The site on this transcriptional repressor from Sphingobacterium posed a problem of mixed chemistry. Aromatic and aliphatic side chains lay on a helical surface edged with lysines, next to strands and a loop rich in acids and amides. A binder had to cover the nonpolar patch while accommodating the charged and polar groups around it.

Target sequence: MKKNEADPKQKSIGEASQEALTSQVYEKLINHNFIVNKQRKIVIEGLISQEERTTAEQLWLKIYKTKKISITTVYNTLNILCRNGIAYKFYDEINQAFYMIDQTFFL

Starting design, a 78-residue helical minibinder: SEELKRQLRGKQNELRRKMERLSPANRDMIRRRQQVIRRGVEEAGFDEEDALVVQIPLYQLYIDLADQLLAEEAAAAQ

In silico complex, binder last:
């Protein structure tokens, strides 16, 4: 199962844009009755700061260096983001799952 | 720290036993996934305790995948 080419994050996201994107993500989730607690914000901010696709595990390890959240929190948050059209999930040739912010969400 | 080392060794041993039962292709797939994550753990520069803490759930992920693959292989052989 492959697919790619749908990588709208080819260009880097500036800090001002990241703050705006982060605010839009929080608004979307709140409007869909999701609680946006501190731990979910950490994951969301971490994902938005990625310039390239990431696995949940790689994102978790990067976050864990400074914030000791559980890997389950990362999985649950990424799932919520995908279900709300904010991020998307795709697989590589060894069936490893990757995640990326869907840039079309912010248009 | 000694408790974390014991837990990690237990997970490693469990995974090793299951991988010995897998087909060579599935064993290689798990090994390739392990290499990717091992690099991530090394690059993060965790202290000894954090390195142990993060590796335990990562090994559990590999164990769960191995169990899934063993079940699939058993079904295909039936």
């Amino acid at each position: 199962m492959k697919k790619n080419e749908a990588d709208p994050k080819q260009k880097s996201i500036g800090e001002a844009s990241q703050e705006a994107l982060t605010s839009q993500v929080y608004e979307k989730l709140i409007n869909h009755n999701f609680i946006v607690n501190k731990q979910r914000k950490i994951v969301i901010e971490g994902l938005i700061s990625q310039e390239e696709r990431t696995t949940a595990e790689q994102l978790w390890l990067k976050i864990y260096k400074t914030k000791k959240i559980s890997i389950t929190t990362v999985y649950n948050t990424l799932n919520i983001l995908c279900r709300n059209g904010i991020a998307y999930k795709f697989y590589d040739e060894i069936n490893q799952a990757f995640y990326m912010i869907d840039q079309t969400f912010f248009l | 720290s000694e408790e974390l080392k014991r837990q990690l060794r237990g997970k490693q041993n469990e995974l090793r036993r299951k991988m010995e039962r897998l087909s060579p292709a599935n064993r290689d797939m798990i090994r390739r996934r392990q290499q990717v994550i091992r690099r991530g753990v090394e690059e993060a520069g965790f202290d000894e305790e954090d390195a142990l803490v993060v590796q335990i759930p990562l090994y559990q992920l590999y164990i769960d995948l191995a169990d899934q693959l063993l079940a699939e292989e058993a079904a295909a052989a039936q």

Structures and outcomes alike were computed, so each verdict came from a prediction and none from an assay. Each step made one replacement in the template, meaning the best design up to that point.

## Step 1: V54L

Val54, in the binder's third helix, sat against target Trp60, Leu61 and Tyr64. With V54L, the binder was expected to bind far less tightly. No reliable bound arrangement emerged, and the template kept valine. Leucine is also nonpolar but reaches farther, so it may have crowded a close fit.

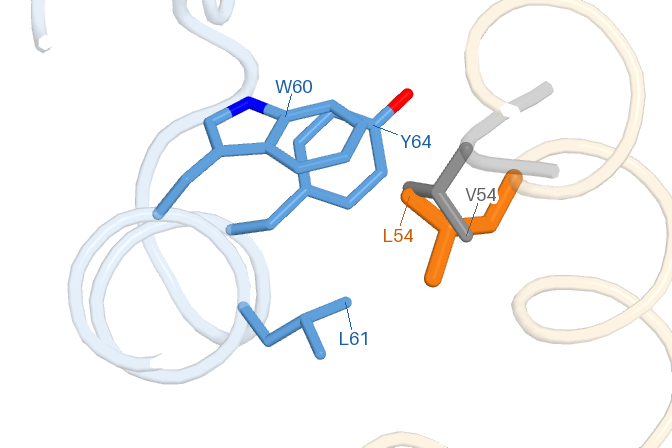
Binder replacement V54L with target Trp60, Leu61 and Tyr64, showing the old side chain in gray, the new one in orange and target residues in blue. In every panel, a dashed line is a polar contact in that particular model; some don't hold up in repeat predictions, and the text doesn't count them.

## Step 2: V54P

The same valine, lodged among target Trp60, Leu61 and Tyr64, became proline. Taken on its own, V54P appeared to disfavor predicted binding severely, and it was dropped. The binder could not be placed with confidence. Proline lacks a backbone amide hydrogen and may have distorted the helix here.

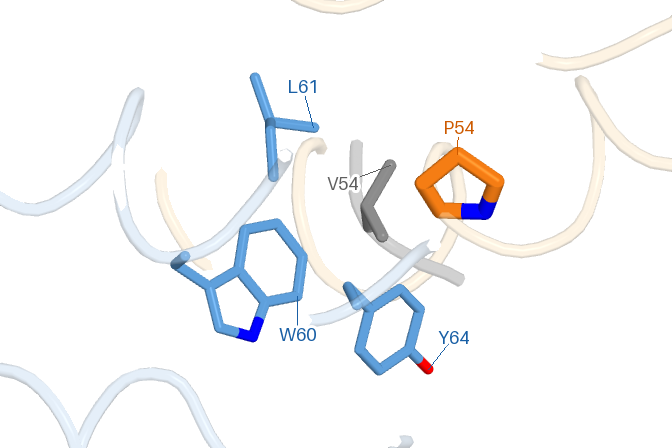
Binder replacement V54P with target Trp60, Leu61 and Tyr64.

## Step 3: V54A

V54A trimmed the side chain facing target Trp60, Leu61 and Tyr64 to a methyl group. When evaluated, this binder was predicted to bind much more weakly than the template, which stayed unchanged. Its position on the target was uncertain. Alanine suits helices, so lost nonpolar contact was the likelier cause.

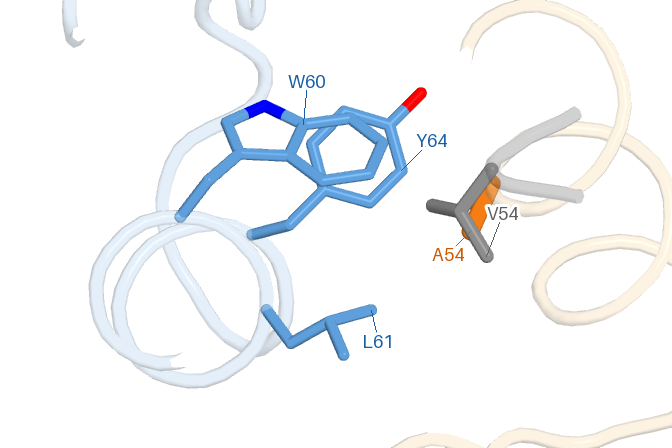
Binder replacement V54A with target Trp60, Leu61 and Tyr64.

## Step 4: G45Y

Gly45, in the loop after the binder's second helix, hydrogen-bonded through its backbone to target Lys65. Were G45Y adopted, the prediction was that the target would be held more weakly, so glycine stayed. Tyrosine kept the hydrogen bond, and the contacts did not explain the loss. The turn may have preferred glycine's backbone freedom.

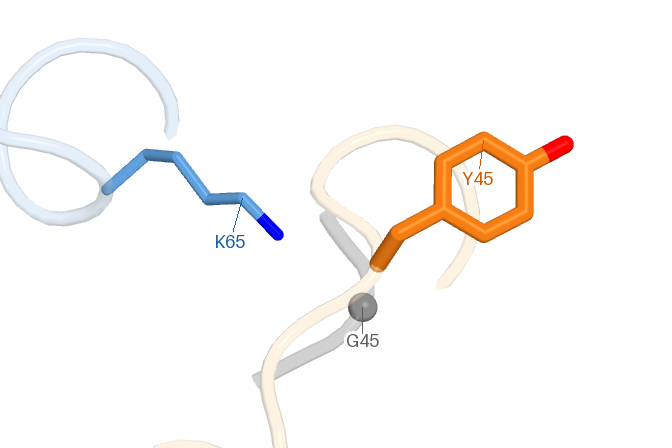
Binder replacement G45Y with target Lys65.

## Step 5: R33E

Arg33, in the binder's second helix, hydrogen-bonded to the backbone of target Ile94 and Asn95 and lay against Gln96. R33E greatly weakened predicted binding and was discarded. No dependable complex was obtained. Glutamate is shorter and its side chain cannot donate those hydrogen bonds, and the target's nearby acids may also have repelled it.

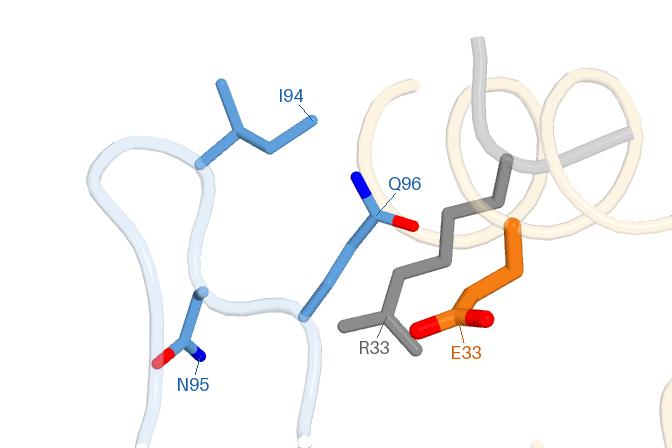
Binder replacement R33E with target Ile94, Asn95 and Gln96.

## Step 6: M29F

Binder Met29, a turn earlier in that helix, rested on target Ile94. For M29F, the direction of predicted binding was downward, and methionine was retained. Phenylalanine touched both Ile94 and Asn95, but binder Arg33 lost its hydrogen bonds to their backbone and formed a salt bridge with target Glu57. The rigid ring may have pushed the arginine out of a more useful position.

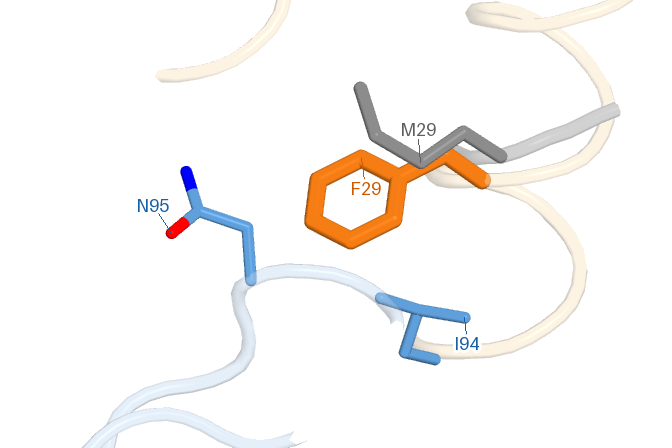
Binder replacement M29F with target Ile94 and Asn95.

## Step 7: A44K

Ala44, at the end of the binder's second helix, made a backbone hydrogen bond to target Lys65. With A44K, the binder was expected to bind less tightly, so the template stood. The lysine kept that bond and lay against target Lys62 and Lys65, while binder Arg33 lost its hydrogen bond to the target's Ile94 backbone. Repulsion among the lysines was a plausible cause.

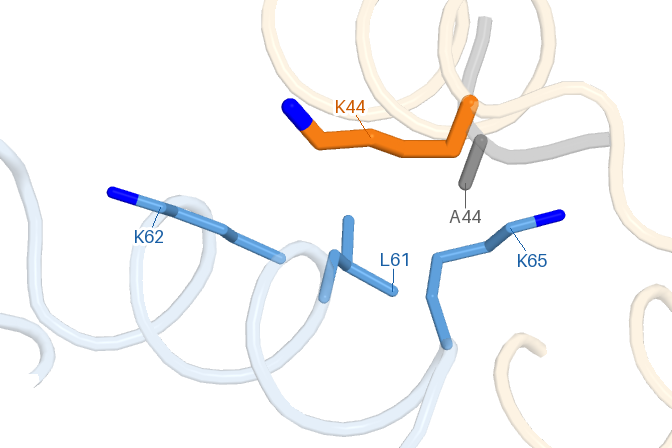
Binder replacement A44K with target Leu61, Lys62 and Lys65.

## Step 8: V54M

V54M put a long, flexible side chain where binder Val54 met target Trp60, Leu61 and Tyr64. By itself, it appeared strongly unfavorable to modelled binding and was not kept. No trustworthy binding geometry was found. Together with leucine, proline and alanine, methionine suggested that nonpolar character was insufficient here and that valine's compact, branched shape mattered.

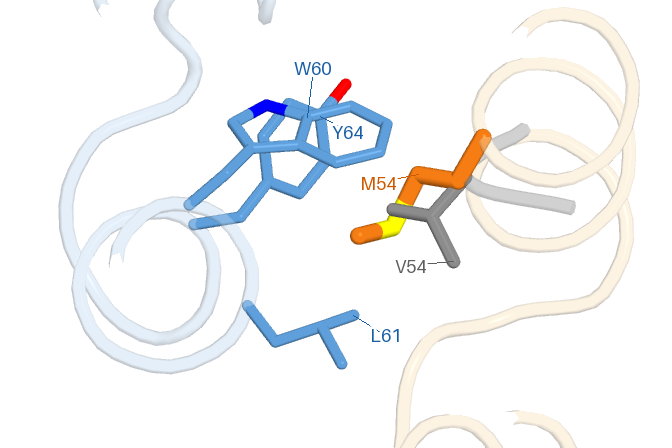
Binder replacement V54M with target Trp60, Leu61 and Tyr64.

## Step 9: P57V

Pro57, within the binder's third helix, touched target Trp60. On evaluation, the P57V binder was predicted to bind more strongly than the template, and it became the new template. Valine kept the Trp60 contact and also reached target Ile71. The gain probably came from wider nonpolar packing, perhaps helped by restoring a backbone amide hydrogen to the helix.

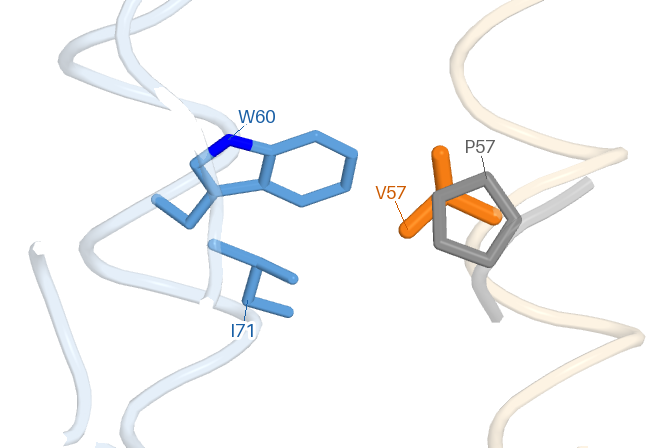
Binder replacement P57V with target Trp60 and Ile71.

## Step 10: F46E

From the binder's loop, Phe46 lay across target Leu61, Tyr64 and Lys65. Had F46E been adopted, the target would have been held far more weakly, according to the prediction, so it was set aside. Glutamate made no lasting contact with the target, although binder Arg33 picked up packing against target Gln96. Losing the ring's coverage seemed to outweigh any attraction to Lys65.

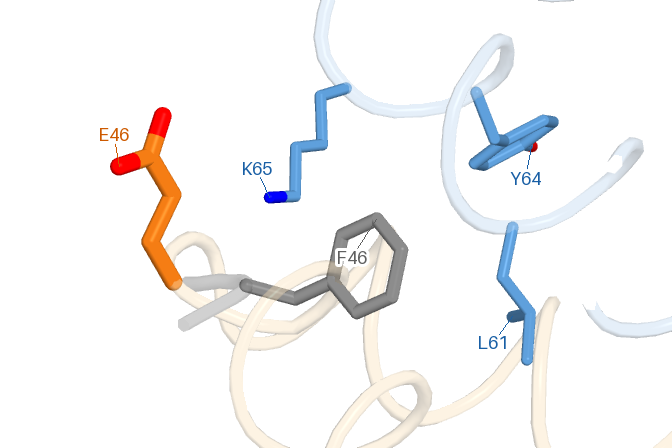
Binder replacement F46E with target Leu61, Tyr64 and Lys65.

## Step 11: A44E

In the current template, binder Ala44 only grazed target Lys65. A44E had essentially no effect on predicted binding and was not carried forward. Glutamate lay against target Leu61 and Lys62, with a backbone hydrogen bond to Lys65. It escaped the penalty seen with lysine, consistent with charge repulsion in that case, but the opposite charge brought no clear benefit.

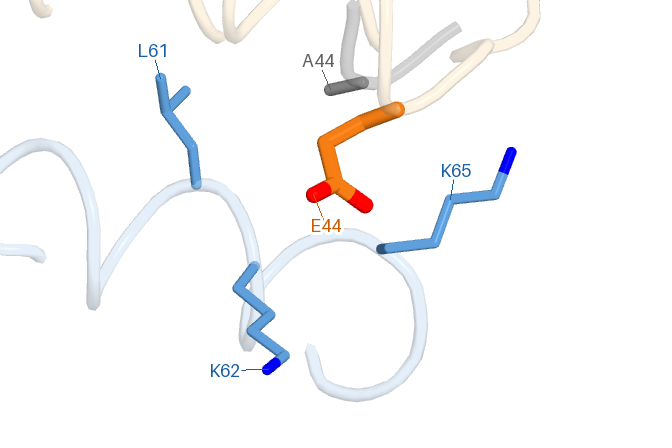
Binder replacement A44E with target Leu61, Lys62 and Lys65.

## Step 12: V36R

Val36, in the binder's second helix, made only glancing contact with target Gln58 and Gln96. For V36R, predicted binding moved upward, and this replacement joined P57V in the template.

Arginine formed a salt bridge with target Asp92, hydrogen-bonded to Gln96 and lay along Ile94, Gln96 and Phe98. Nearby, binder Arg33 gained packing against target Gln96, and binder Ile37 against target Gln58 and Leu61. The long side chain apparently spanned a gap that valine had left open, bringing a positive charge to an acidic partner.

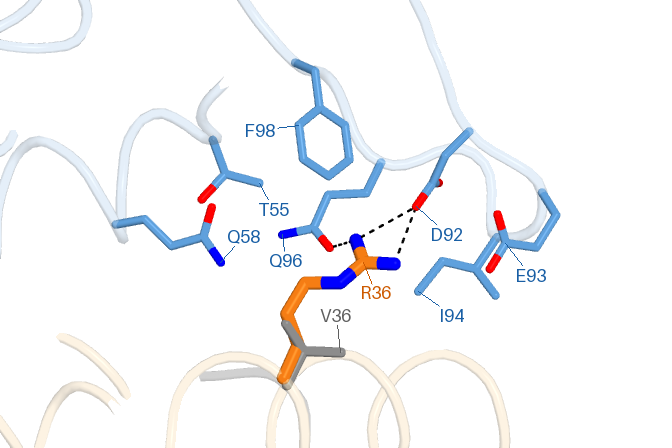
Binder replacement V36R with target residues including Asp92, Ile94, Gln96 and Phe98.

## Step 13: A44L

In this template, the backbone of binder Ala44 hydrogen-bonded to target Lys65. With A44L, the binder was expected to bind about as tightly, and alanine remained. Leucine preserved the bond and touched target Leu61 and Lys62. As with glutamate, added contact brought no evident gain, perhaps because it lay at the rim of the interface.

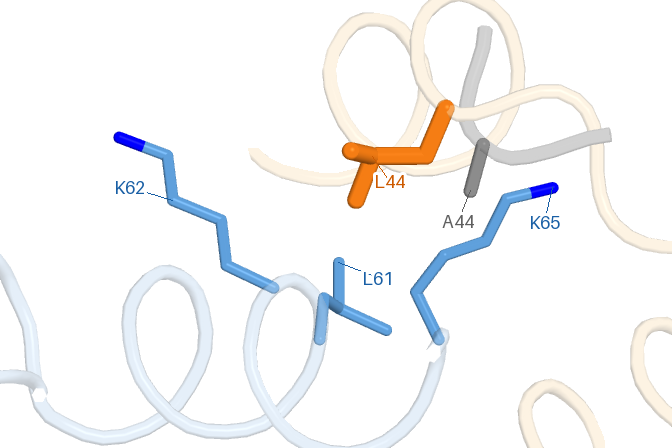
Binder replacement A44L with target Leu61, Lys62 and Lys65.

## Step 14: N13D

Asn13, in the binder's first helix, had no consistent contact with the target. Taken alone, N13D appeared neutral for predicted binding, and the template was unchanged. Aspartate did not engage the target either, so its charge was probably too distant to matter.

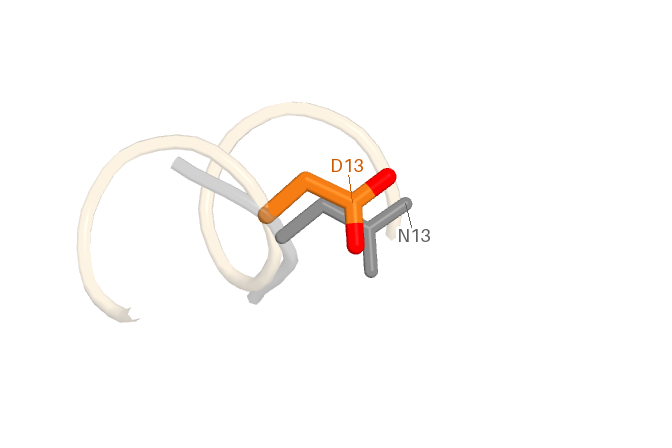
Binder replacement N13D, with no target residue close enough to be drawn.

## Step 15: R36E

Binder Arg36 paired with target Asp92, hydrogen-bonded to Gln96 and rested against Ile94, Gln96 and Phe98. Once evaluated, the R36E binder was predicted to bind more weakly than the template, which kept arginine. Glutamate merely brushed Gln96. Its shorter reach and its negative charge near Asp92 probably both contributed, though this replacement could not separate them.

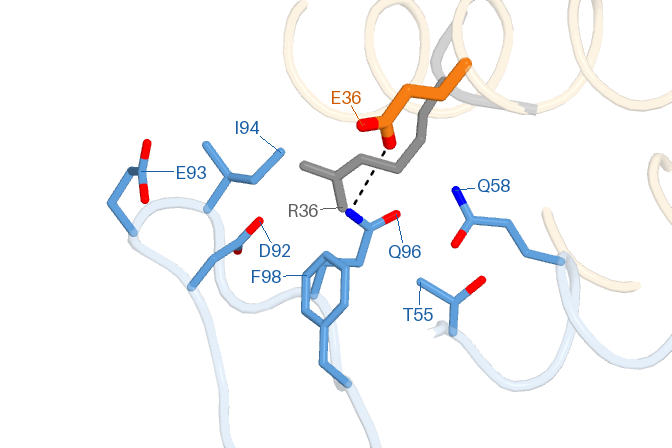
Binder replacement R36E with target residues including Asp92, Glu93, Ile94, Gln96 and Phe98.

## Step 16: R16E

Arg16, in the binder's first helix, had no regular partner on the target. Were R16E adopted, the target was predicted to be held about equally tightly, so the template stood. Glutamate likewise found no partner, which probably explained why a charge reversal was tolerated here.

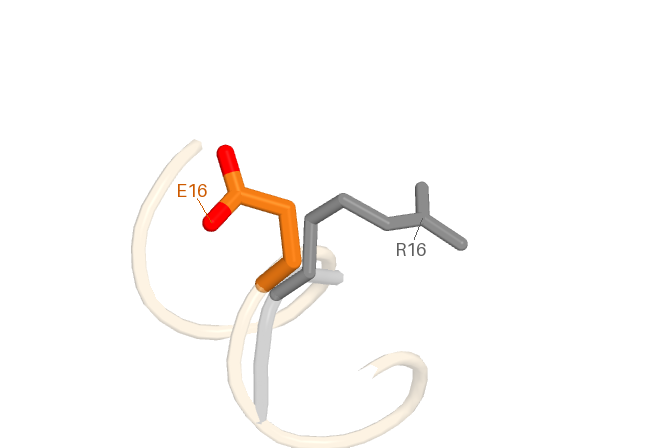
Binder replacement R16E, with no target residue near enough to be shown.

## The resulting design and the target's preferences

The best design carried P57V and V36R. It was predicted to bind far better than the starting design, and its interface was modelled with confidence.

Final sequence: SEELKRQLRGKQNELRRKMERLSPANRDMIRRRQQRIRRGVEEAGFDEEDALVVQIVLYQLYIDLADQLLAEEAAAAQ

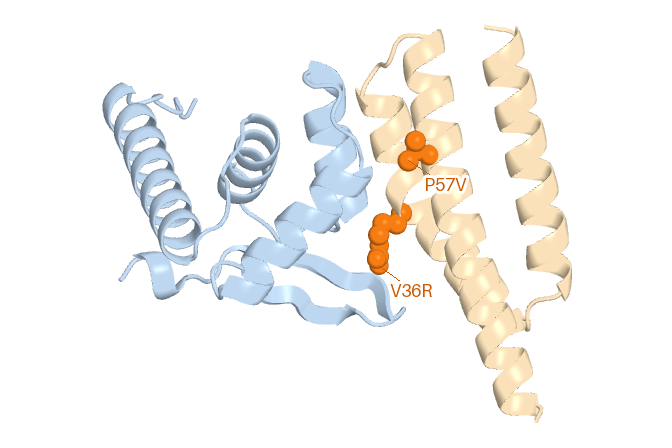
The whole final complex, with the target in pale blue, the binder in pale orange and the side chains changed by V36R and P57V as orange spheres.

On the target's helical patch, the predictions favored closely fitted nonpolar side chains. These were valine at binder position 54 against Trp60, Leu61 and Tyr64, valine at 57 against Trp60 and Ile71, and phenylalanine at 46 across Leu61, Tyr64 and Lys65. Binder Ile37, Val41, Leu58 and Leu61 extended this surface but were never varied.

Along the target's strands and loop, the predictions favored long, positively charged hydrogen-bond donors. Binder Arg36 reached target Asp92 and Gln96, and binder Arg33 bonded to the target's Asn95 backbone. The salt bridges from binder Arg32 to target Glu93 and from binder Asp50 to target Lys68 went untested.

Within the binder, the predictions disfavored every alternative tried at 54, glutamate at 33, 36 or 46, lysine at 44, and the aromatic rings tried in place of Met29 and Gly45. They tolerated glutamate or leucine at 44 and acids at 13 and 16, making those positions the likeliest places to adjust other properties without losing predicted binding.